# Side-chain replacements in a minibinder against a Gp37 family protein

The target, a Gp37 family protein from Paracoccaceae: MIEAVVQRLDARVPQLRGRVKGAADFARLMASNTFRDAQGGAYVLPMSLRGGAPQAATGAFVQPLDETLTVVLVRPSVDPRGPREPGELSQLIESVMEALAGFRPPHVPGPLRVTQGRMLNVGAGVLVYQLDFAVTRHLRISPT

The starting 66-residue minibinder: SSDPKYVYLRFRGHELRVPKEAFKDPDKSLKDVFNTLRRDYGDKFSDEELAIAVLKAINIYRRENA

In silico complex, binder last:
Amino acid sequence: MIEAVVQRLDARVPQLRGRVKGAADFARLMASNTFRDAQGGAYVLPMSLRGGAPQAATGAFVQPLDETLTVVLVRPSVDPRGPREPGELSQLIESVMEALAGFRPPHVPGPLRVTQGRMLNVGAGVLVYQLDFAVTRHLRISPT
Amino acid sequence: SSDPKYVYLRFRGHELRVPKEAFKDPDKSLKDVFNTLRRDYGDKFSDEELAIAVLKAINIYRRENA
């Protein structure tokens, strides 16, 4: 699922092309501790998996699963080369939501839905925005 | 309810704690929280897992101190 979301964003959001990464890259960004080298990008992170109550089923075990992920958008707020376009972050957020809301990854029967968006306060000169998505799928196990 | 000194986070079956001091400088809170978690729990969790835990901890801090 994570790889499919990365590929979807890279293909559908021109502002992010070549700059969509995963949890390892996000951890490296945090360990490197240098926001001047961050040119802006997106980081797709798996956040949680929660099981619901199993359903009574004839012949099979069926359990709903809620899987959540987040897209962390990182952008410098100051551009030393010139002014950024007005509303650039808002346009990026909307583009990400349009790319992912309703998207059905290859092995996931339900579509992604937006659950929350929040600006994170991470310091002067850098904007970090967190977009959360969820999908419901079902675990089905044949009786033995 | 909130603790005056720590943020508490349930993560992967463990209860993690981060001193609220790590969140006090918003310019560096992502880094300070990550470094704190890596120092205290780096032998139990990968850097990738701790990066996820940072985001969860910041969200809890903001709810408790908004």

The target site combined a helical patch (A23, A24, F26, A27, M30, A31, F35) with strands bearing L45 to S48, Q116, R118 to G123, V128 and Q130. The binder met it with its second and third helices and the loop containing D27. All structures and binding effects described here were computed rather than measured. Each step was compared with the parent sequence, the best design up to that point.

## Step 1: R38V and E48L

With R38V and E48L, the design was a far poorer predicted binder. Binder R38 had grazed target A31, while E48 had rested against target A23 and A24. Both replacements traded charge for hydrocarbon, but no reliable complex emerged to show which mattered.

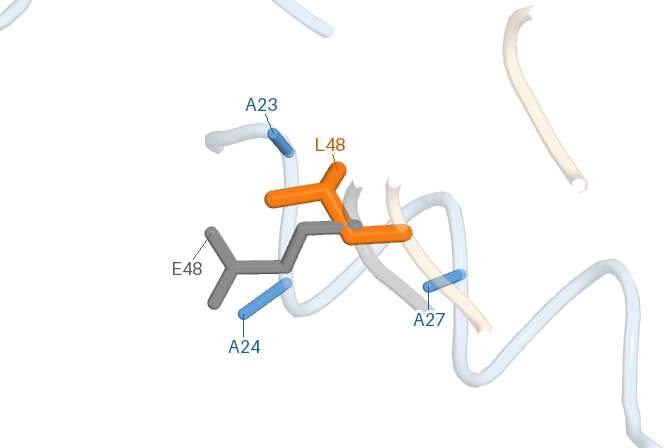
E48L near target A23, A24 and A27, with the old side chain gray, the new one orange and target residues blue. Throughout, dashed lines are the polar contacts of just the one model drawn; some don't hold up in repeat predictions, and the text doesn't count them.

## Step 2: L55Y and N59D

L55Y with N59D was expected to hurt greatly. Binder L55 had nestled against target F26 and M47, and N59 had lain at the edge of target R118, L120 and Q130. Tyrosine may have been too bulky, although the binder's placement was too uncertain to tell.

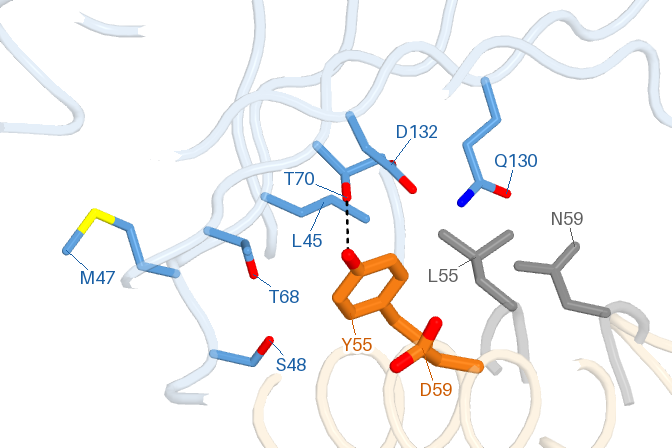
L55Y and N59D near target M47, Q130 and D132.

## Step 3: D27E and A51Q

After D27E and A51Q, the modelled interaction got much weaker. Binder D27 had hydrogen-bonded to the backbone of target A124, and A51 had fitted against target F26 and A27. Glutamine could have crowded that space, but without a trustworthy arrangement this remained conjecture.

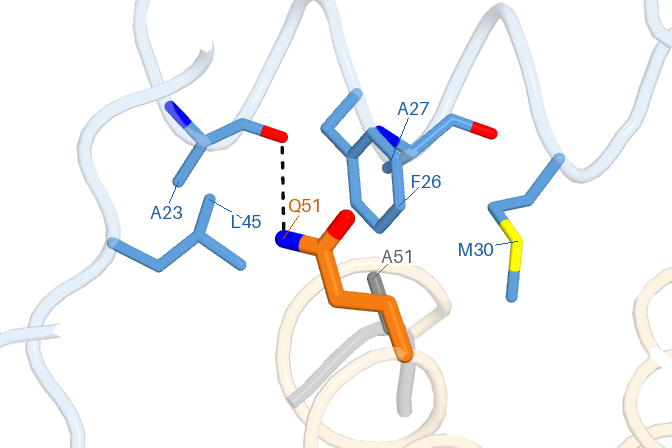
A51Q near target F26, A27 and M30.

## Step 4: L30V

L30V produced a poorer predicted binder. Leucine had touched target M30 and V128; valine kept M30 but exchanged V128 for F35 and V122. The shorter side chain probably filled this hydrophobic hollow less well, and the parent sequence was retained.

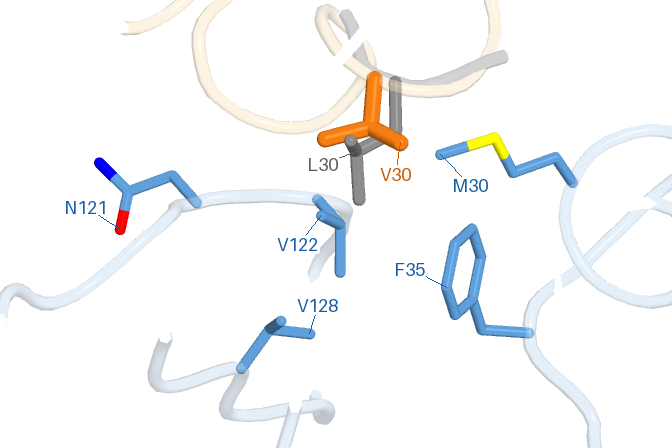
L30V among target M30, F35, V122 and V128.

## Step 5: L55V and N59E

L55V and N59E left predicted binding about the same. Valine kept target M47 but lost F26. Glutamate hydrogen-bonded to target Q116, yet approached the similarly charged D132. Gains and losses may have cancelled, and the pair was not adopted.

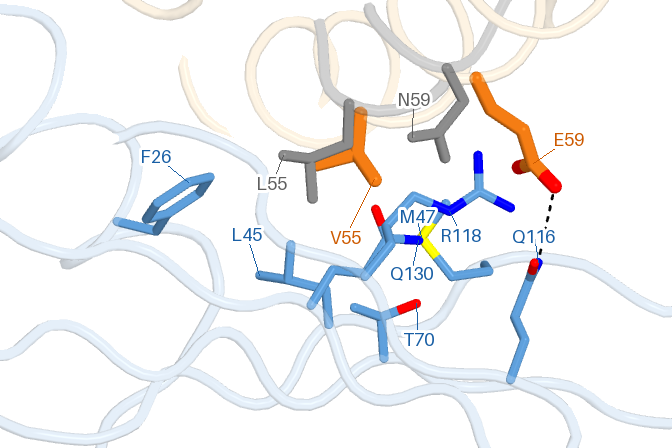
L55V and N59E near target F26, M47 and Q116.

## Step 6: L30F and E48D

The modelled interaction held roughly level with L30F and E48D. Phenylalanine lost target V128 but reached F26, F35 and V122 alongside M30, while aspartate preserved the contacts with target A23 and A24. The hollow apparently had room for a ring, but the parent sequence stayed.

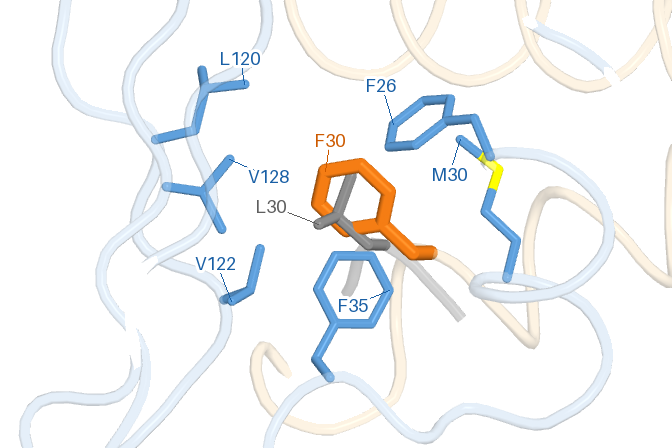
L30F among target F26, M30, F35 and V122.

## Step 7: R63D

R63D was expected to make little difference. Binder R63 had no consistent partner, whereas aspartate formed a salt bridge with target R118. Exposed ion pairs often barely repay the cost of displacing water, which may explain the result. The replacement was set aside.

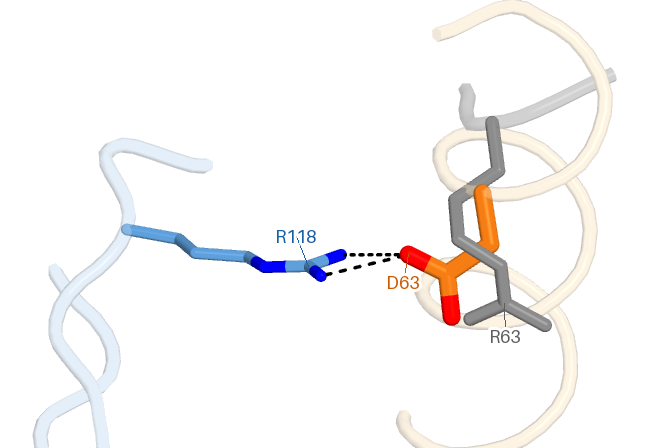
R63D beside target R118.

## Step 8: D27V

Predicted binding was essentially unchanged by D27V, which was not kept. Valine stayed against target G123 but gave up the hydrogen bond to the A124 backbone, and binder V54 lost touch with target M30. That hydrogen bond therefore seemed dispensable.

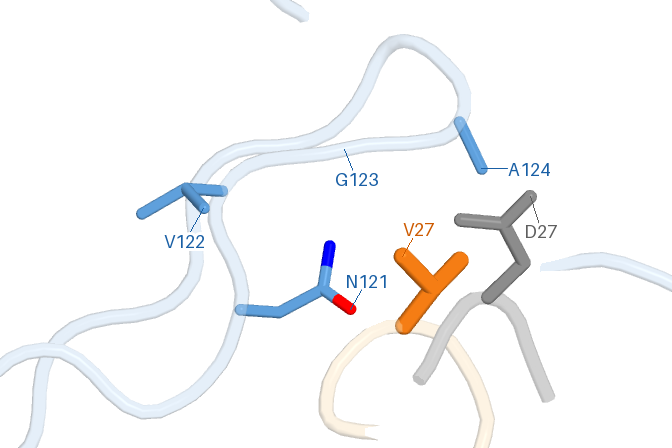
D27V beside target G123 and A124.

## Step 9: K31S

K31S gave a far better predicted binder. Lysine had leaned on target F35; serine instead hydrogen-bonded to the backbone of target M30 and touched N33. Binder F34 also gained target A27, binder N35 bonded to the target A31 backbone, and binder I52 reached target L45, although binder A51 lost target F26.

A small hydroxyl-bearing residue plausibly let the second helix settle more snugly against the target. This design became the parent sequence.

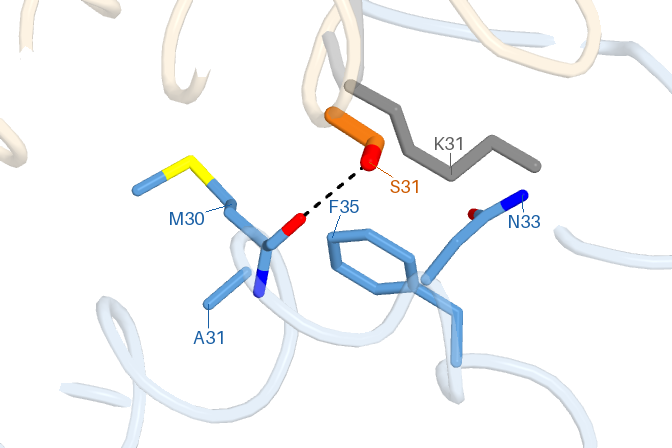
K31S near target M30, N33 and F35.

## Step 10: I52F and R62A

I52F with R62A was expected to hurt. Isoleucine had fitted against target L45, P46 and M47, whereas phenylalanine only skimmed the strands. Alanine surrendered arginine's hydrogen bonds to the target M119 and L120 backbone. Binder residues 55 and 56 also lost packing against target M47, suggesting a poorly seated third helix, though neither replacement was tested alone.

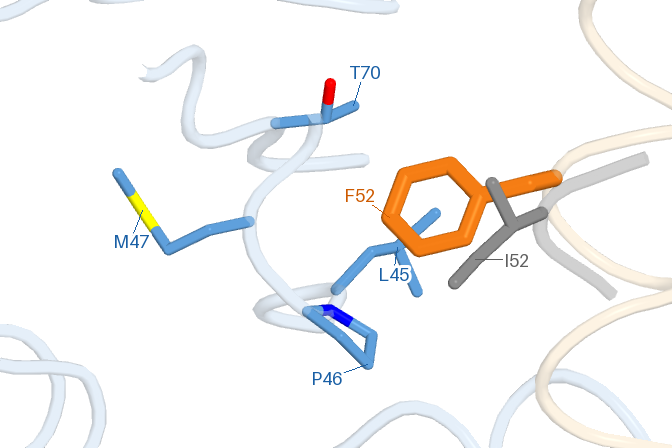
I52F near target L45, P46, M47 and T70.

## Step 11: L30A and L55Y

The modelled interaction got much weaker with L30A and L55Y, and no dependable complex was found. Binder L30 had contacted target M30, F35 and V128, and L55 had contacted target F26, M47 and V72. Alanine may have left a cavity while tyrosine overfilled its site. L55Y had now accompanied two large predicted losses, always with another replacement.

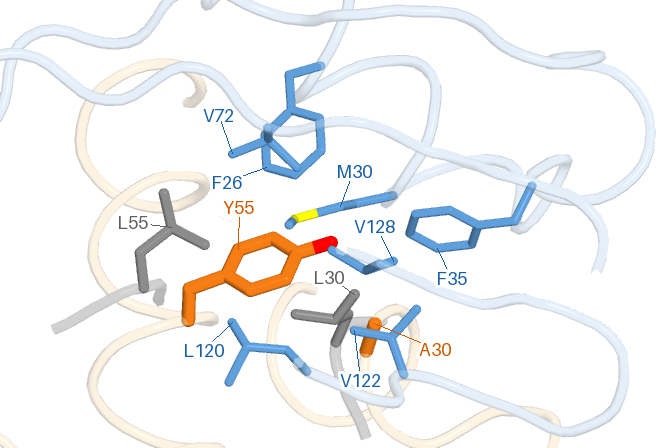
L30A and L55Y near target F26, M30, F35, V72 and V128.

## Step 12: S2N and R62L

S2N and R62L were expected to help, and both entered the parent sequence. Binder position 2 made no lasting contact before or after. Leucine gave up the backbone bonds to target M119 and L120 and lay against R118 instead. Replacing a positive charge with hydrocarbon beside that arginine was the likelier cause, although a contribution from S2N could not be excluded.

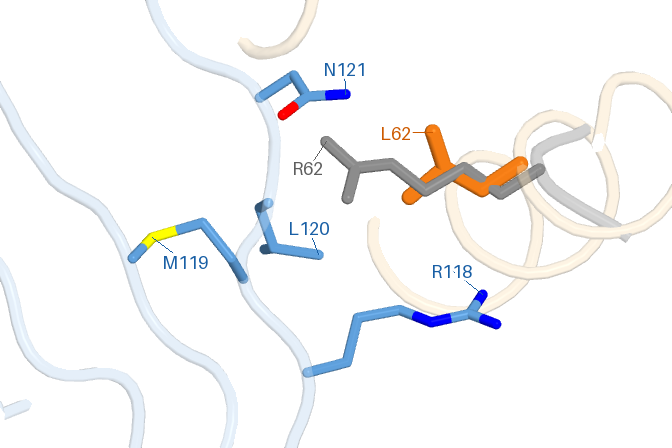
R62L near target R118, M119 and L120.

## Step 13: D27M

D27M made a comparable predicted binder and was not carried forward. Methionine touched target R36, G123 and A124 but lacked aspartate's hydrogen bond. As with valine, this loop position seemed to tolerate a nonpolar residue without profiting from it.

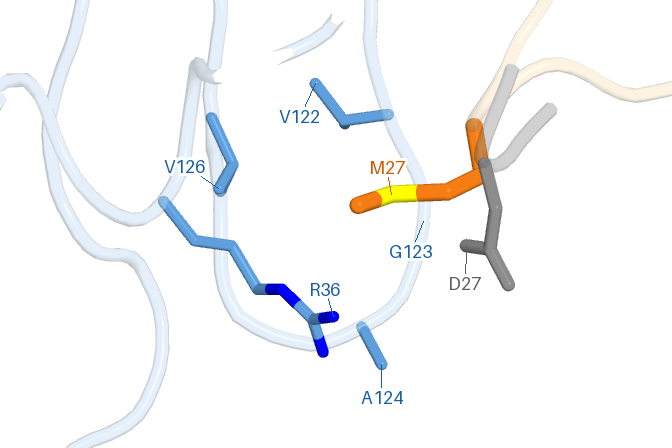
D27M near target R36, G123 and A124.

## Step 14: L55V and R63D

With L55V and R63D, the modelled interaction got stronger, and both joined the parent sequence. Valine retained target M47 while losing F26 and V72. Aspartate turned a glancing contact with target R118 into a salt bridge. Binder S29 gained a hydrogen bond to target N121, and binder I58 met target L120.

Each replacement had appeared earlier in a design with no predicted gain. The benefit may have depended on combining them, or on intervening changes such as R62L.

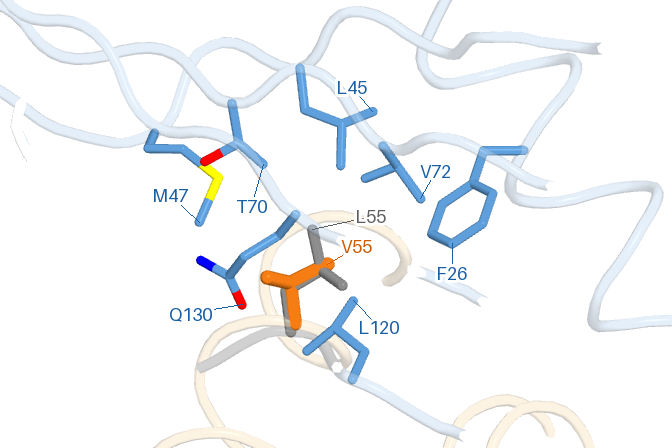
L55V near target F26, M47 and V72.

## Step 15: S31D and N35T

The design carrying S31D and N35T was a poorer predicted binder. Aspartate lost serine's hydrogen bond to the target M30 backbone, and threonine lost asparagine's slight contacts with target M30 and A31. Binder S29 also released target N121. Unlike serine, a carboxylate cannot donate a hydrogen bond, a plausible but unisolated reason for leaving this pair behind.

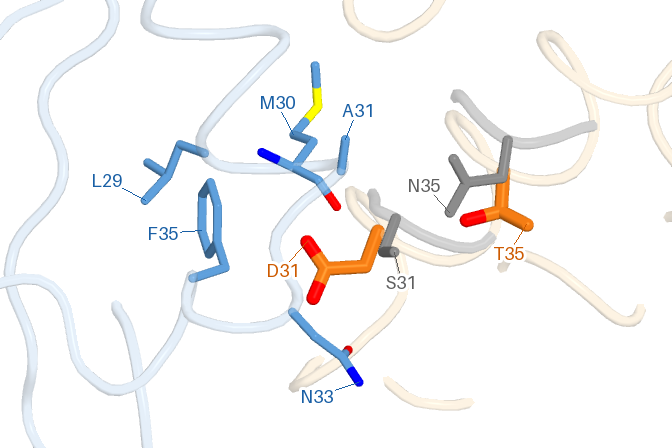
S31D and N35T near target M30, A31, N33 and F35.

## Step 16: D27N and N59H

D27N and N59H weakened the modelled interaction. The new asparagine kept the bond to target A124, but the binder's backbone bond to target N33 disappeared, as did the link from binder S29 to target N121. Histidine bonded to target Q116 and R118 instead of R118 and Q130. The original polar network apparently fitted better, and the parent sequence stood.

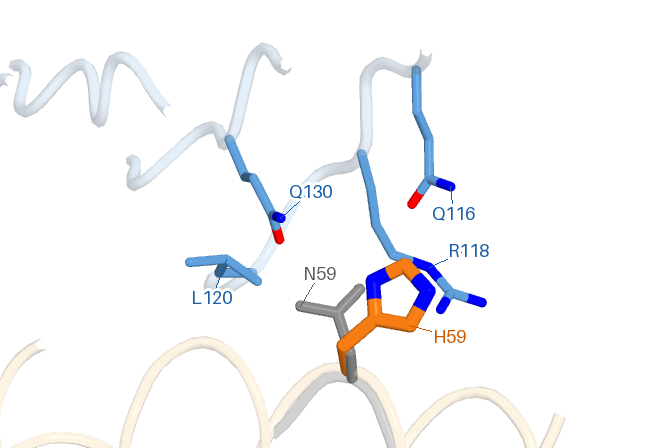
N59H among target Q116, R118 and Q130.

## Step 17: E48L and I52K

E48L with I52K was expected to hurt. Leucine kept target A23 but lost A24. Lysine remained against target P46 and M47 and bonded to the P46 backbone, while binder K56 lost its bond to the M47 backbone. A charge may have suited this largely nonpolar spot poorly, though E48L could also have contributed. Neither was kept.

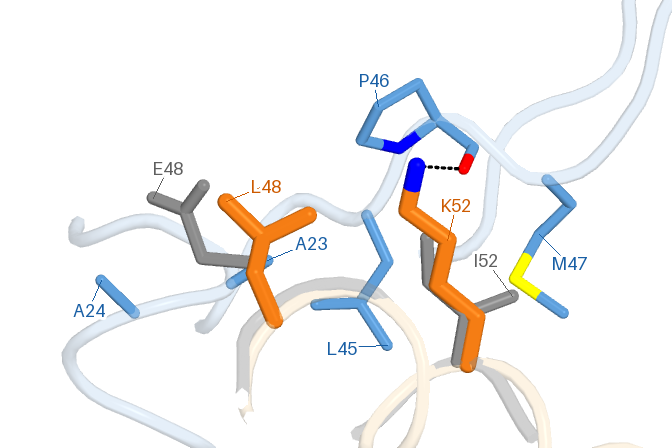
E48L and I52K near target A23, A24, P46 and M47.

## The resulting design

The best design came from step 14 and carried S2N, K31S, L55V, R62L and R63D. It was a far better predicted binder than the starting design, with a confidently modelled interface.

Its sequence: SNDPKYVYLRFRGHELRVPKEAFKDPDKSLSDVFNTLRRDYGDKFSDEELAIAVVKAINIYLDENA

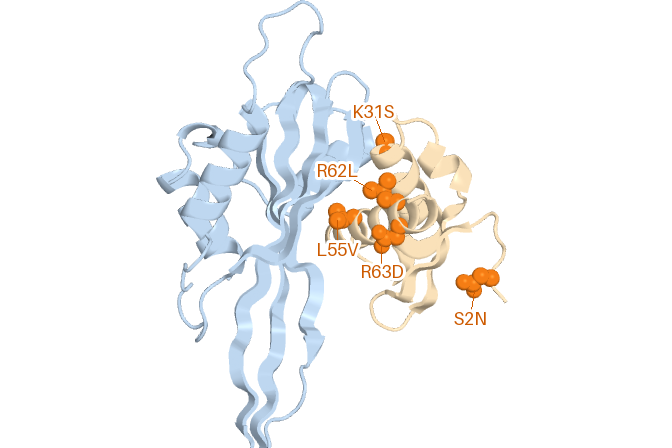
The final complex, with the target pale blue, the binder pale orange and side chains differing from the start as orange spheres.

## What the target asks of a binder

The predictions favored a hydrophobic center around target M30 and M47. Binder L30, F34 and V54 covered target M30, while I52 and V55 met M47, with A51 against target A27 and I58 against target L120. Position 30 appeared to need at least leucine's bulk, and position 55 suited valine or leucine.

Around that center, the models favored short polar residues. The clearest case was serine at binder position 31, bonding to the target backbone. Binder S29 reached target N121, N59 bridged target R118 and Q130, and the longer K56 bonded to the target M47 backbone. Beside target R118, the preferred design had leucine at 62 and aspartate at 63 in place of two arginines. Position 27 tolerated valine or methionine as well as aspartate.

The predictions argued against valine at 30 and a return to lysine at 31. On the less certain evidence of paired replacements, they also disfavored alanine at 30, aspartate at 31, leucine at 48, glutamine at 51, phenylalanine or lysine at 52, tyrosine at 55 and histidine at 59.